Side-chain swaps in a minibinder against TatB

The target was preprotein translocase subunit TatB from Bacillota.

Target sequence: MVDARGCSCPEPVIMIKKALSSKESRYEMMVDSKNALENVTRFVKGEGYDVVVTEENGEYKLVITK

Starting binder sequence: SKEEKLRRVMNAVRKVVWASYRELMAGIPLDPEKIFARAKKAFKNVLPSSEVEPYADPVAATVMDDLDEDSDDEDVEEAIDELERLFRDWIFN

Here is the predicted structure of the unmutated complex.
């Protein structure tokens, strides 16, 4: 679980990129802004992952899978 | 053309990554916000305004993840190649 709520650019992408180095098949991440959601989503899709997003109370949970 | 866009983006990427590496070698710790700001500045004349920030994010992330004070020139070139593969995908697909 990568918790990037309260983080501004470029920290959410830094955090997820670092997490992806573990080469696991599934990650979960939290962000709390649409900008962070869009930037992380584009980045991980470019790395070959799929993303499923759930929104709750202005927060976003990303499930990132390969 | 898409190939020209990629070339211009990668010219900007090289400037940012090498500048960050030179600072690191001079004993200045990597600062993700500084690298991000540098990348945004480099992209302002290359990309539409809406793409500047999204492109700057992975530049900062790659420098922070891939480089440290033990890195050499080859590690810098690998970081740049990683970004080229990402941005080629973004631009062409």
């Amino acid at each position: 679980m990568v918790d990037a709520r309260g983080c501004s650019c470029p920290e959410p992408v830094i955090m997820i990129k670092k997490a992806l180095s573990s080469k696991e098949s599934r990650y979960e991440m939290m962000v709390d802004s649409k900008n962070a959601l869009e930037n992380v989503t584009r980045f991980v899709k470019g790395e070959g992952y799929d993303v499923v997003v759930t929104e709750e109370n202005g927060e976003y949970k990303l499930v990132i899978t390969k | 053309s898409k190939e020209e866009k990629l070339r211009r983006v990668m010219n900007a990427v090289r400037k940012v990554v090498w500048a960050s590496y030179r600072e690191l070698m001079a004993g200045i710790p990597l600062d993700p916000e500084k690298i991000f700001a540098r990348a945004k500045k480099a992209f302002k004349n290359v990309l539409p305004s809406s793409e500047v920030e999204p492109y700057a994010d992975p530049v900062a992330a790659t420098v922070m993840d891939d480089l440290d004070e033990d890195s050499d020139d080859e590690d810098v070139e690998e970081a740049i190649d990683e970004l080229e593969r990402l941005f080629r995908d973004w631009i062409f697909n």

Every structure and every effect on binding described here came from computation, and none was measured in an experiment.

Step 1. The predicted outcome of W90V, in binder helix 4, was a loss of binding relative to the reference, the best design so far and initially the starting sequence. Valine removed a broad aromatic ring and its hydrogen-bond donor. Neither design could be placed reliably on the target, so the loss could not be traced to a contact.

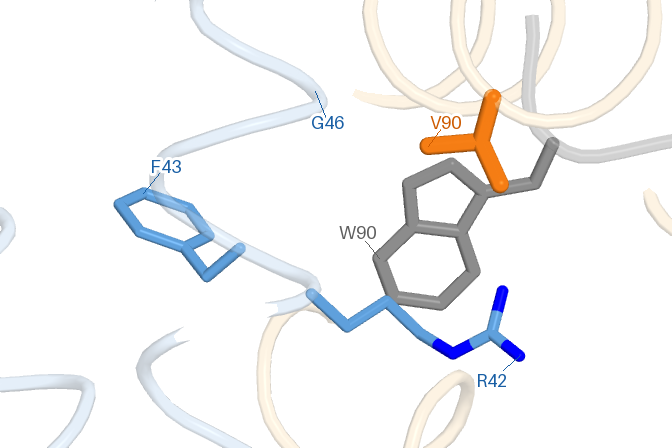
W90V beside target R42, F43 and G46, with the old side chain in gray, the new one in orange and target residues in blue. These views use one predicted model apiece and draw its polar contacts as dashes; a bond that most other predictions lack is treated as absent in the text.

Step 2. For modelled engagement of the target, the outcome of E82Q in helix 4 was a loss. Glutamine kept roughly the shape of glutamate but lacked its negative charge. This suggested that the charge mattered, although both complexes were too uncertain to identify a partner for it.

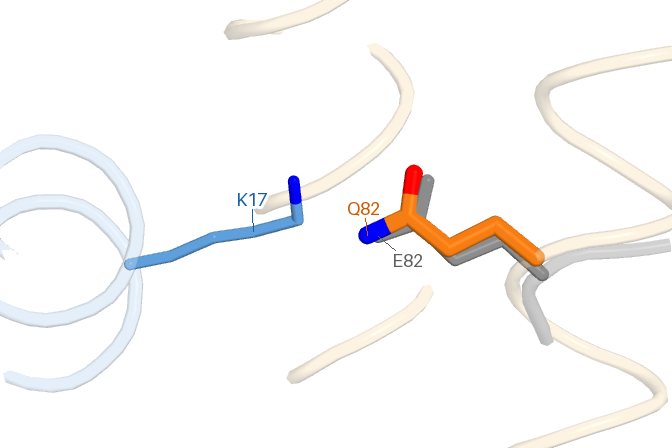
E82Q, shown with target K17.

Step 3. Swapping P32F into helix 2 lowered the binder's predicted affinity. A compact residue that restricted the backbone gave way to a bulky aromatic one. Without a dependable binding geometry, the effects of added size and lost rigidity could not be separated.

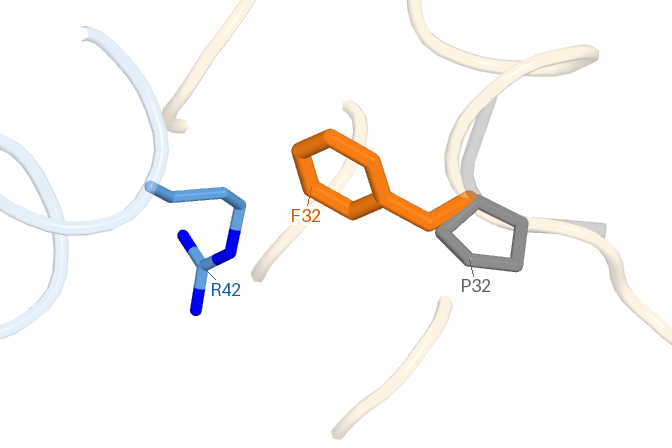
P32F near target R42, with the old binder laid onto the new pose.

Step 4. Next came Y55Q in helix 3, and computed affinity for the target worsened. Glutamine could still form hydrogen bonds but offered no aromatic surface. The models left open whether the tyrosine ring had served the interface or the binder's own fold.

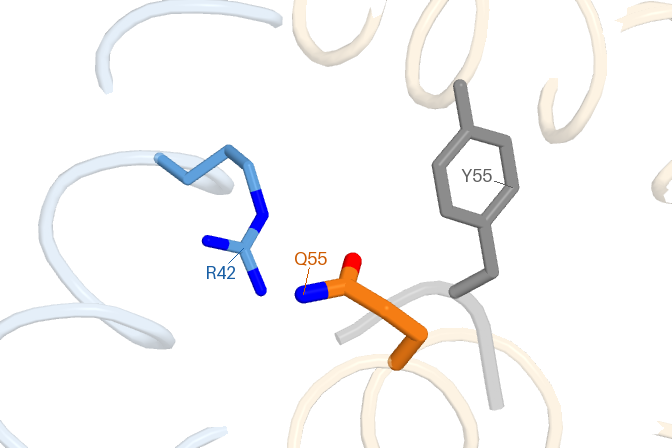
Y55Q, shown with target R42.

Step 5. For the binder carrying W90S in helix 4, association was predicted to be less favorable than for the reference. No contacts could be assigned. Since both polar serine and nonpolar valine fell short, the size or ring chemistry of tryptophan seemed to matter.

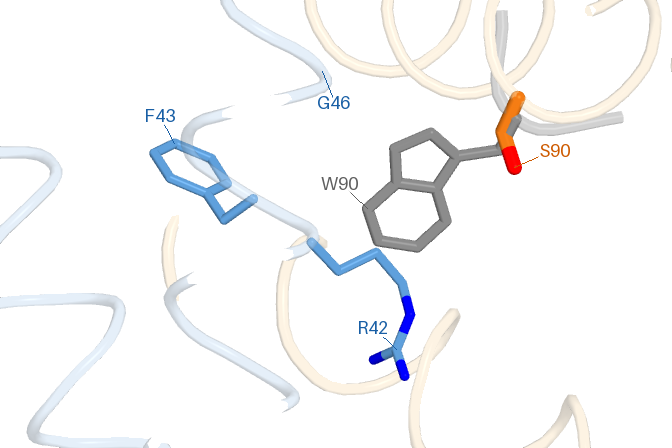
W90S with target R42, F43 and G46.

Step 6. The expected outcome of F36M in helix 2 was no real change in binding. Flexible methionine preserved much of phenylalanine's hydrophobic bulk, which may have been enough, though the placement of both designs was uncertain. The reference kept F36.

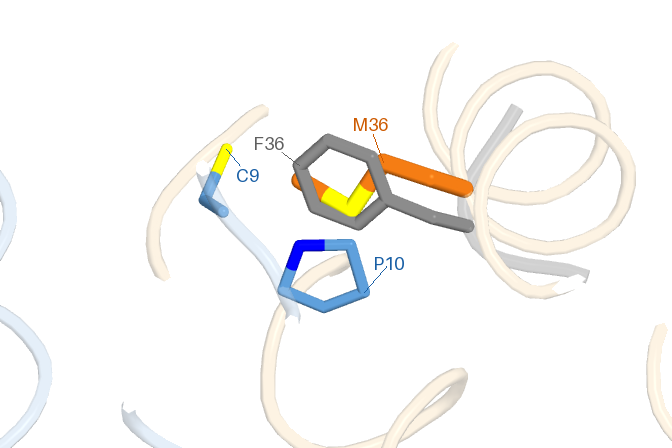
F36M alongside target C9 and P10.

Step 7. The effect of A61E, in helix 3, on predicted engagement was a loss. The swap replaced a methyl group with a longer, charged side chain. Either crowding or the cost of burying a charge was plausible, but there were no trustworthy contacts to decide between them.

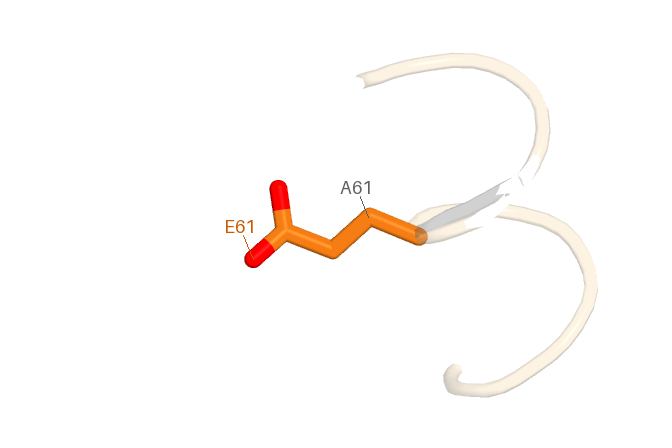
A61E, with the old binder overlaid on the new pose and no target residue near enough to draw.

Step 8. Introducing E82K into helix 4 lowered modelled affinity. The binding geometry remained unresolved, but removing the negative charge and reversing it had now both been unfavorable. Together the two swaps pointed to a preference for an acidic side chain at this position.

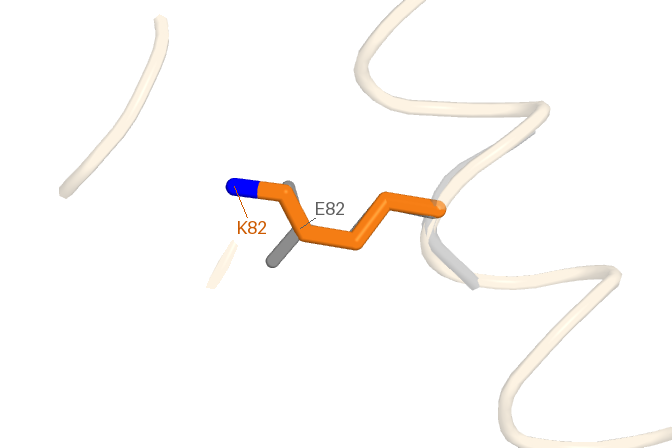
E82K, with the old binder superimposed on the new pose and no target residue within drawing range.

Step 9. With T62E in helix 3, predicted affinity was maintained. The position apparently tolerated a longer, acidic side chain in place of small, branched threonine, for reasons the uncertain complexes did not reveal. The swap was not carried forward.

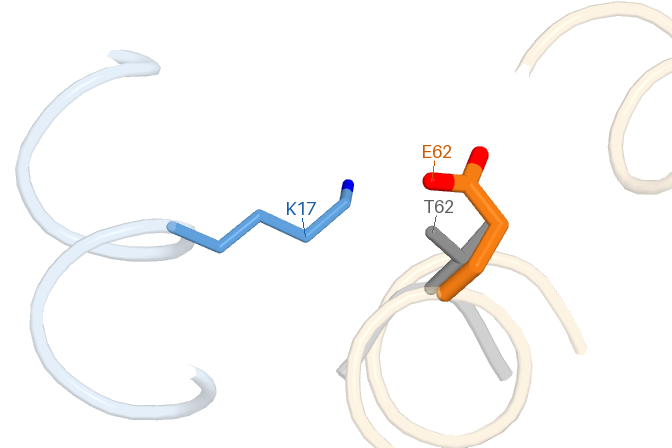
T62E, shown with target K17.

Step 10. For the binder carrying A61F in helix 3, computed association was disfavored relative to the reference. Phenylalanine added bulk without charge, so charge alone could not account for both losses at this position. Size was the simpler inference, though no reliable contacts supported it.

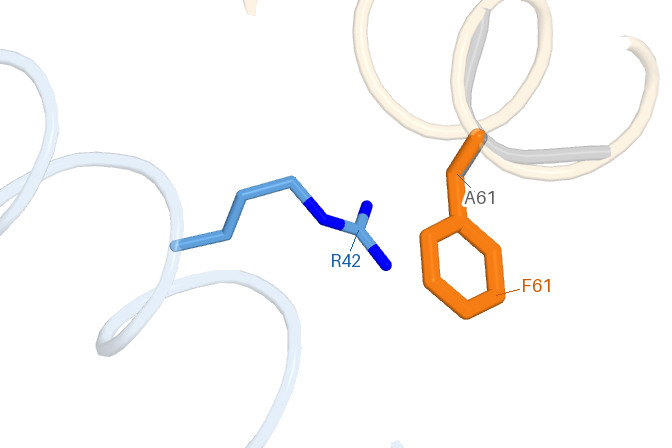
A61F near target R42, with the old binder laid over the new pose.

Step 11. The predicted outcome of D57R in helix 3 was weaker binding. A short acidic side chain became a long basic one, changing reach and charge at once. Neither design had a well-defined position on the target, and the cause stayed open.

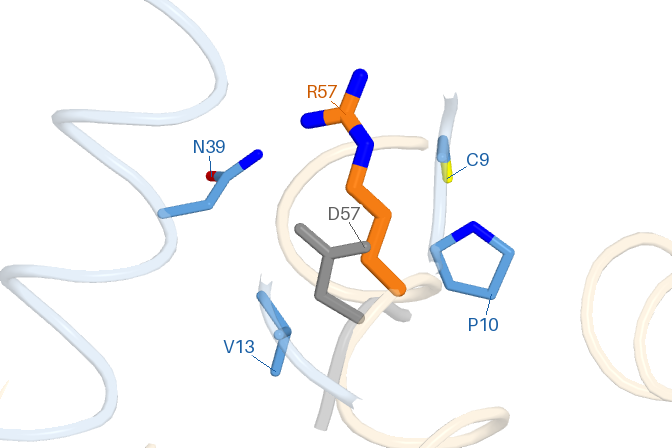
D57R with target C9, P10, V13 and N39.

Step 12. For modelled engagement, the result of A61I in helix 3 was a loss. Contacts again offered no explanation. Isoleucine was another replacement larger than alanine, and its branching next to the backbone also made it less suited to a helix.

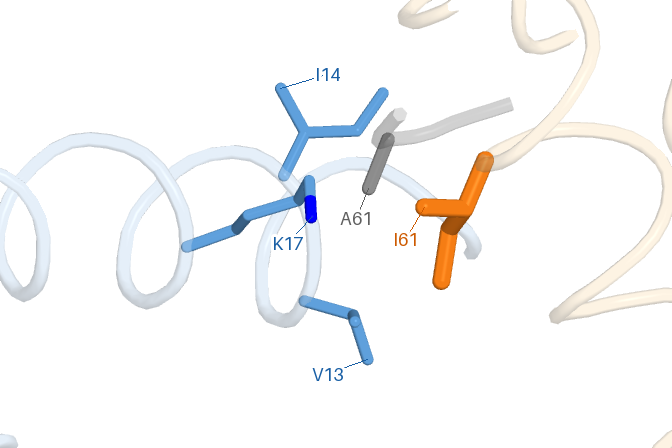
A61I with target V13, I14 and K17.

Step 13. Placing E53Y in helix 3 reduced expected affinity. The swap exchanged a flexible carboxylate for a large, neutral ring. A polar interaction may have been lost or the ring may have fitted poorly, but the structures were too tentative to say.

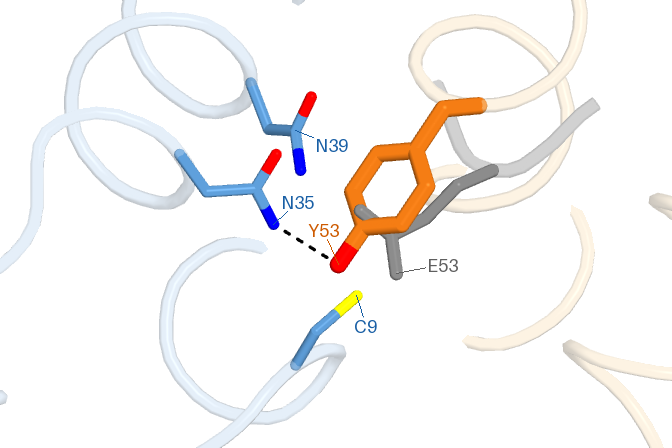
E53Y alongside target C9, N35 and N39.

Step 14. Next came D89S in helix 4, and predicted affinity improved greatly. Whereas the design with D89 could not be placed with confidence, the variant could, with S89 just grazing target G46. So slight a contact hardly explained the gain. Removing the carboxylate may have relieved an unfavorable charge at the edge of the interface. This variant became the reference.

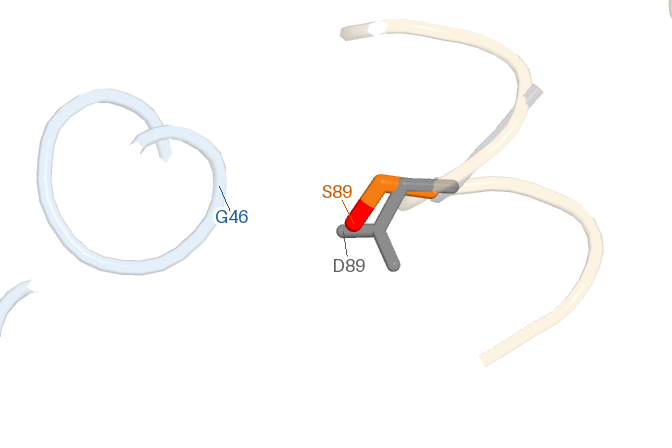
D89S, shown with target G46.

Step 15. For the binder carrying A61I on top of D89S, predicted association was strongly disfavored relative to the new reference. On helix 3, A61 had nestled against V13, I14 and K17 of a target helix, but with isoleucine the binder no longer had a reliable placement. The spot probably had room for little more than a methyl group, consistent with the earlier losses for glutamate, phenylalanine and isoleucine. A61 was retained.

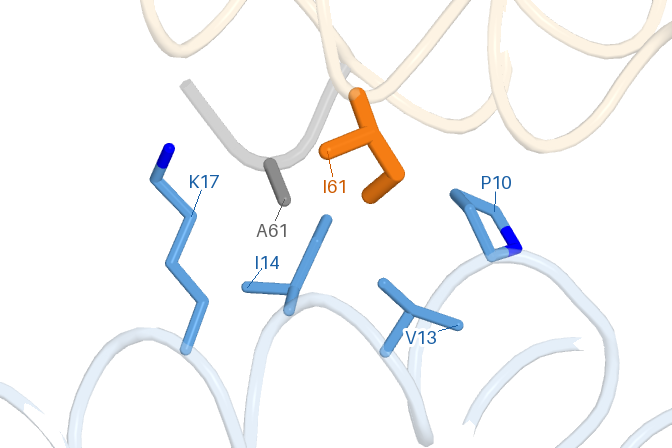
A61I with target P10, V13, I14 and K17.

Step 16. The computed outcome of P32V in helix 2 was a large loss of binding. P32 had only brushed target P10, E11 and I14, and with valine the arrangement of the complex became uncertain. Those light contacts seemed too little to explain the drop. Since phenylalanine had also fared worse, proline may have mattered by shaping the local backbone, and it stayed in the reference.

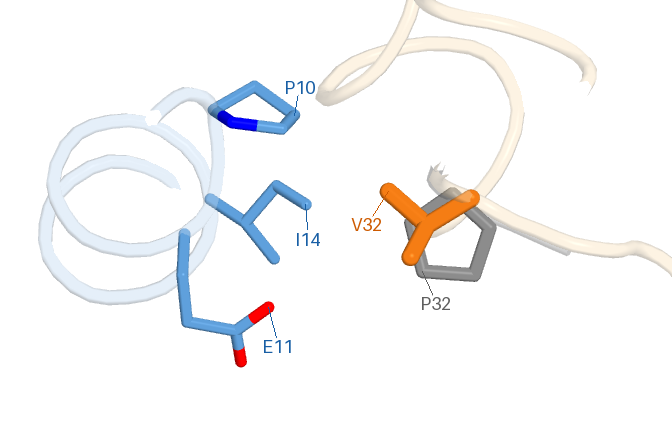
P32V beside target P10, E11 and I14.

Step 17. The outcome of D57A in helix 3 for predicted engagement was a large improvement. D57 had rested against target C9, P10, V13 and N39, with a hydrogen bond to N39. Alanine kept only the contacts with target P10 and V13, while elsewhere binder E51 gained a salt bridge to target R42. A small, uncharged side chain probably suited this nonpolar patch better than either aspartate or arginine, and that fit, together with the new salt bridge, may have outweighed the lost hydrogen bond. The swap was kept.

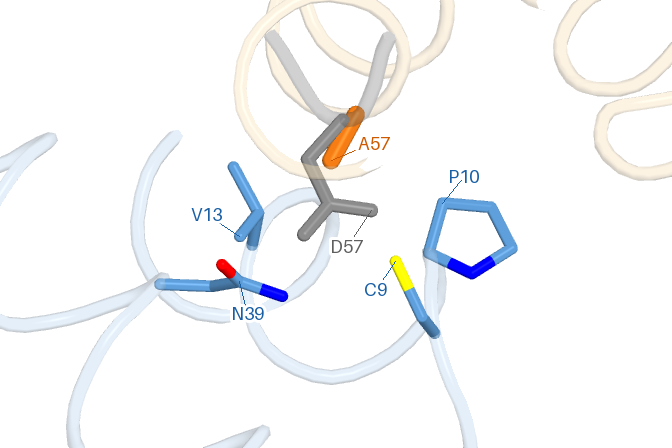
D57A with target C9, P10, V13 and N39.

The best design overall combined D89S and D57A. It had a confidently modelled interface and was predicted to bind far better than the start.

Final binder sequence: SKEEKLRRVMNAVRKVVWASYRELMAGIPLDPEKIFARAKKAFKNVLPSSEVEPYAAPVAATVMDDLDEDSDDEDVEEAIDELERLFRSWIFN

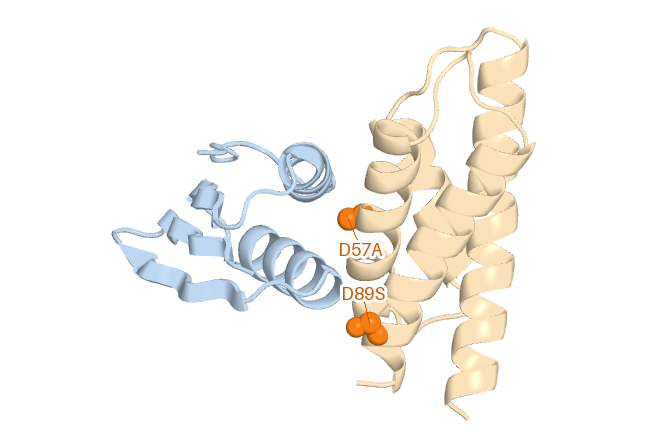
The whole final complex, with the target in pale blue, the binder in pale orange and the changed side chains, A57 and S89, as orange spheres.

Taken together, the predictions favored small nonpolar side chains where binder helix 3 met target P10, V13 and I14. Binder A57, A60 and A61 covered this patch, and alanine was the best residue tried at both 57 and 61. Further nonpolar contacts surrounded it: binder P32 lay against target I14, binder F36 against target C9 and P10, and binder P58 and L86 against target F43. Methionine was tolerated at 36 in the starting design.

The favored design also met the target's basic residues with acids. Binder D65, D66 and E82 formed salt bridges with target K17, which offered a likely reason for the losses at 82, and binder E51 paired with target R42. Binder W90 lay against that same arginine and hydrogen-bonded to its backbone, a combination that valine and serine were probably too short to supply. Binder E53 touched target C9 and hydrogen-bonded to target N35. The roles of binder positions 51, 58, 60, 65, 66 and 86 rested on the final model alone, since no swap tested them.

For this target, the predictions therefore favored alanine at binder positions 57 and 61, proline at 32, glutamate at 53 and 82, tyrosine at 55, serine at 89 and tryptophan at 90. They argued against bulk or charge at 57 and 61, aspartate at 89, a smaller side chain at 90, and giving up the acid at 82 that faced target K17.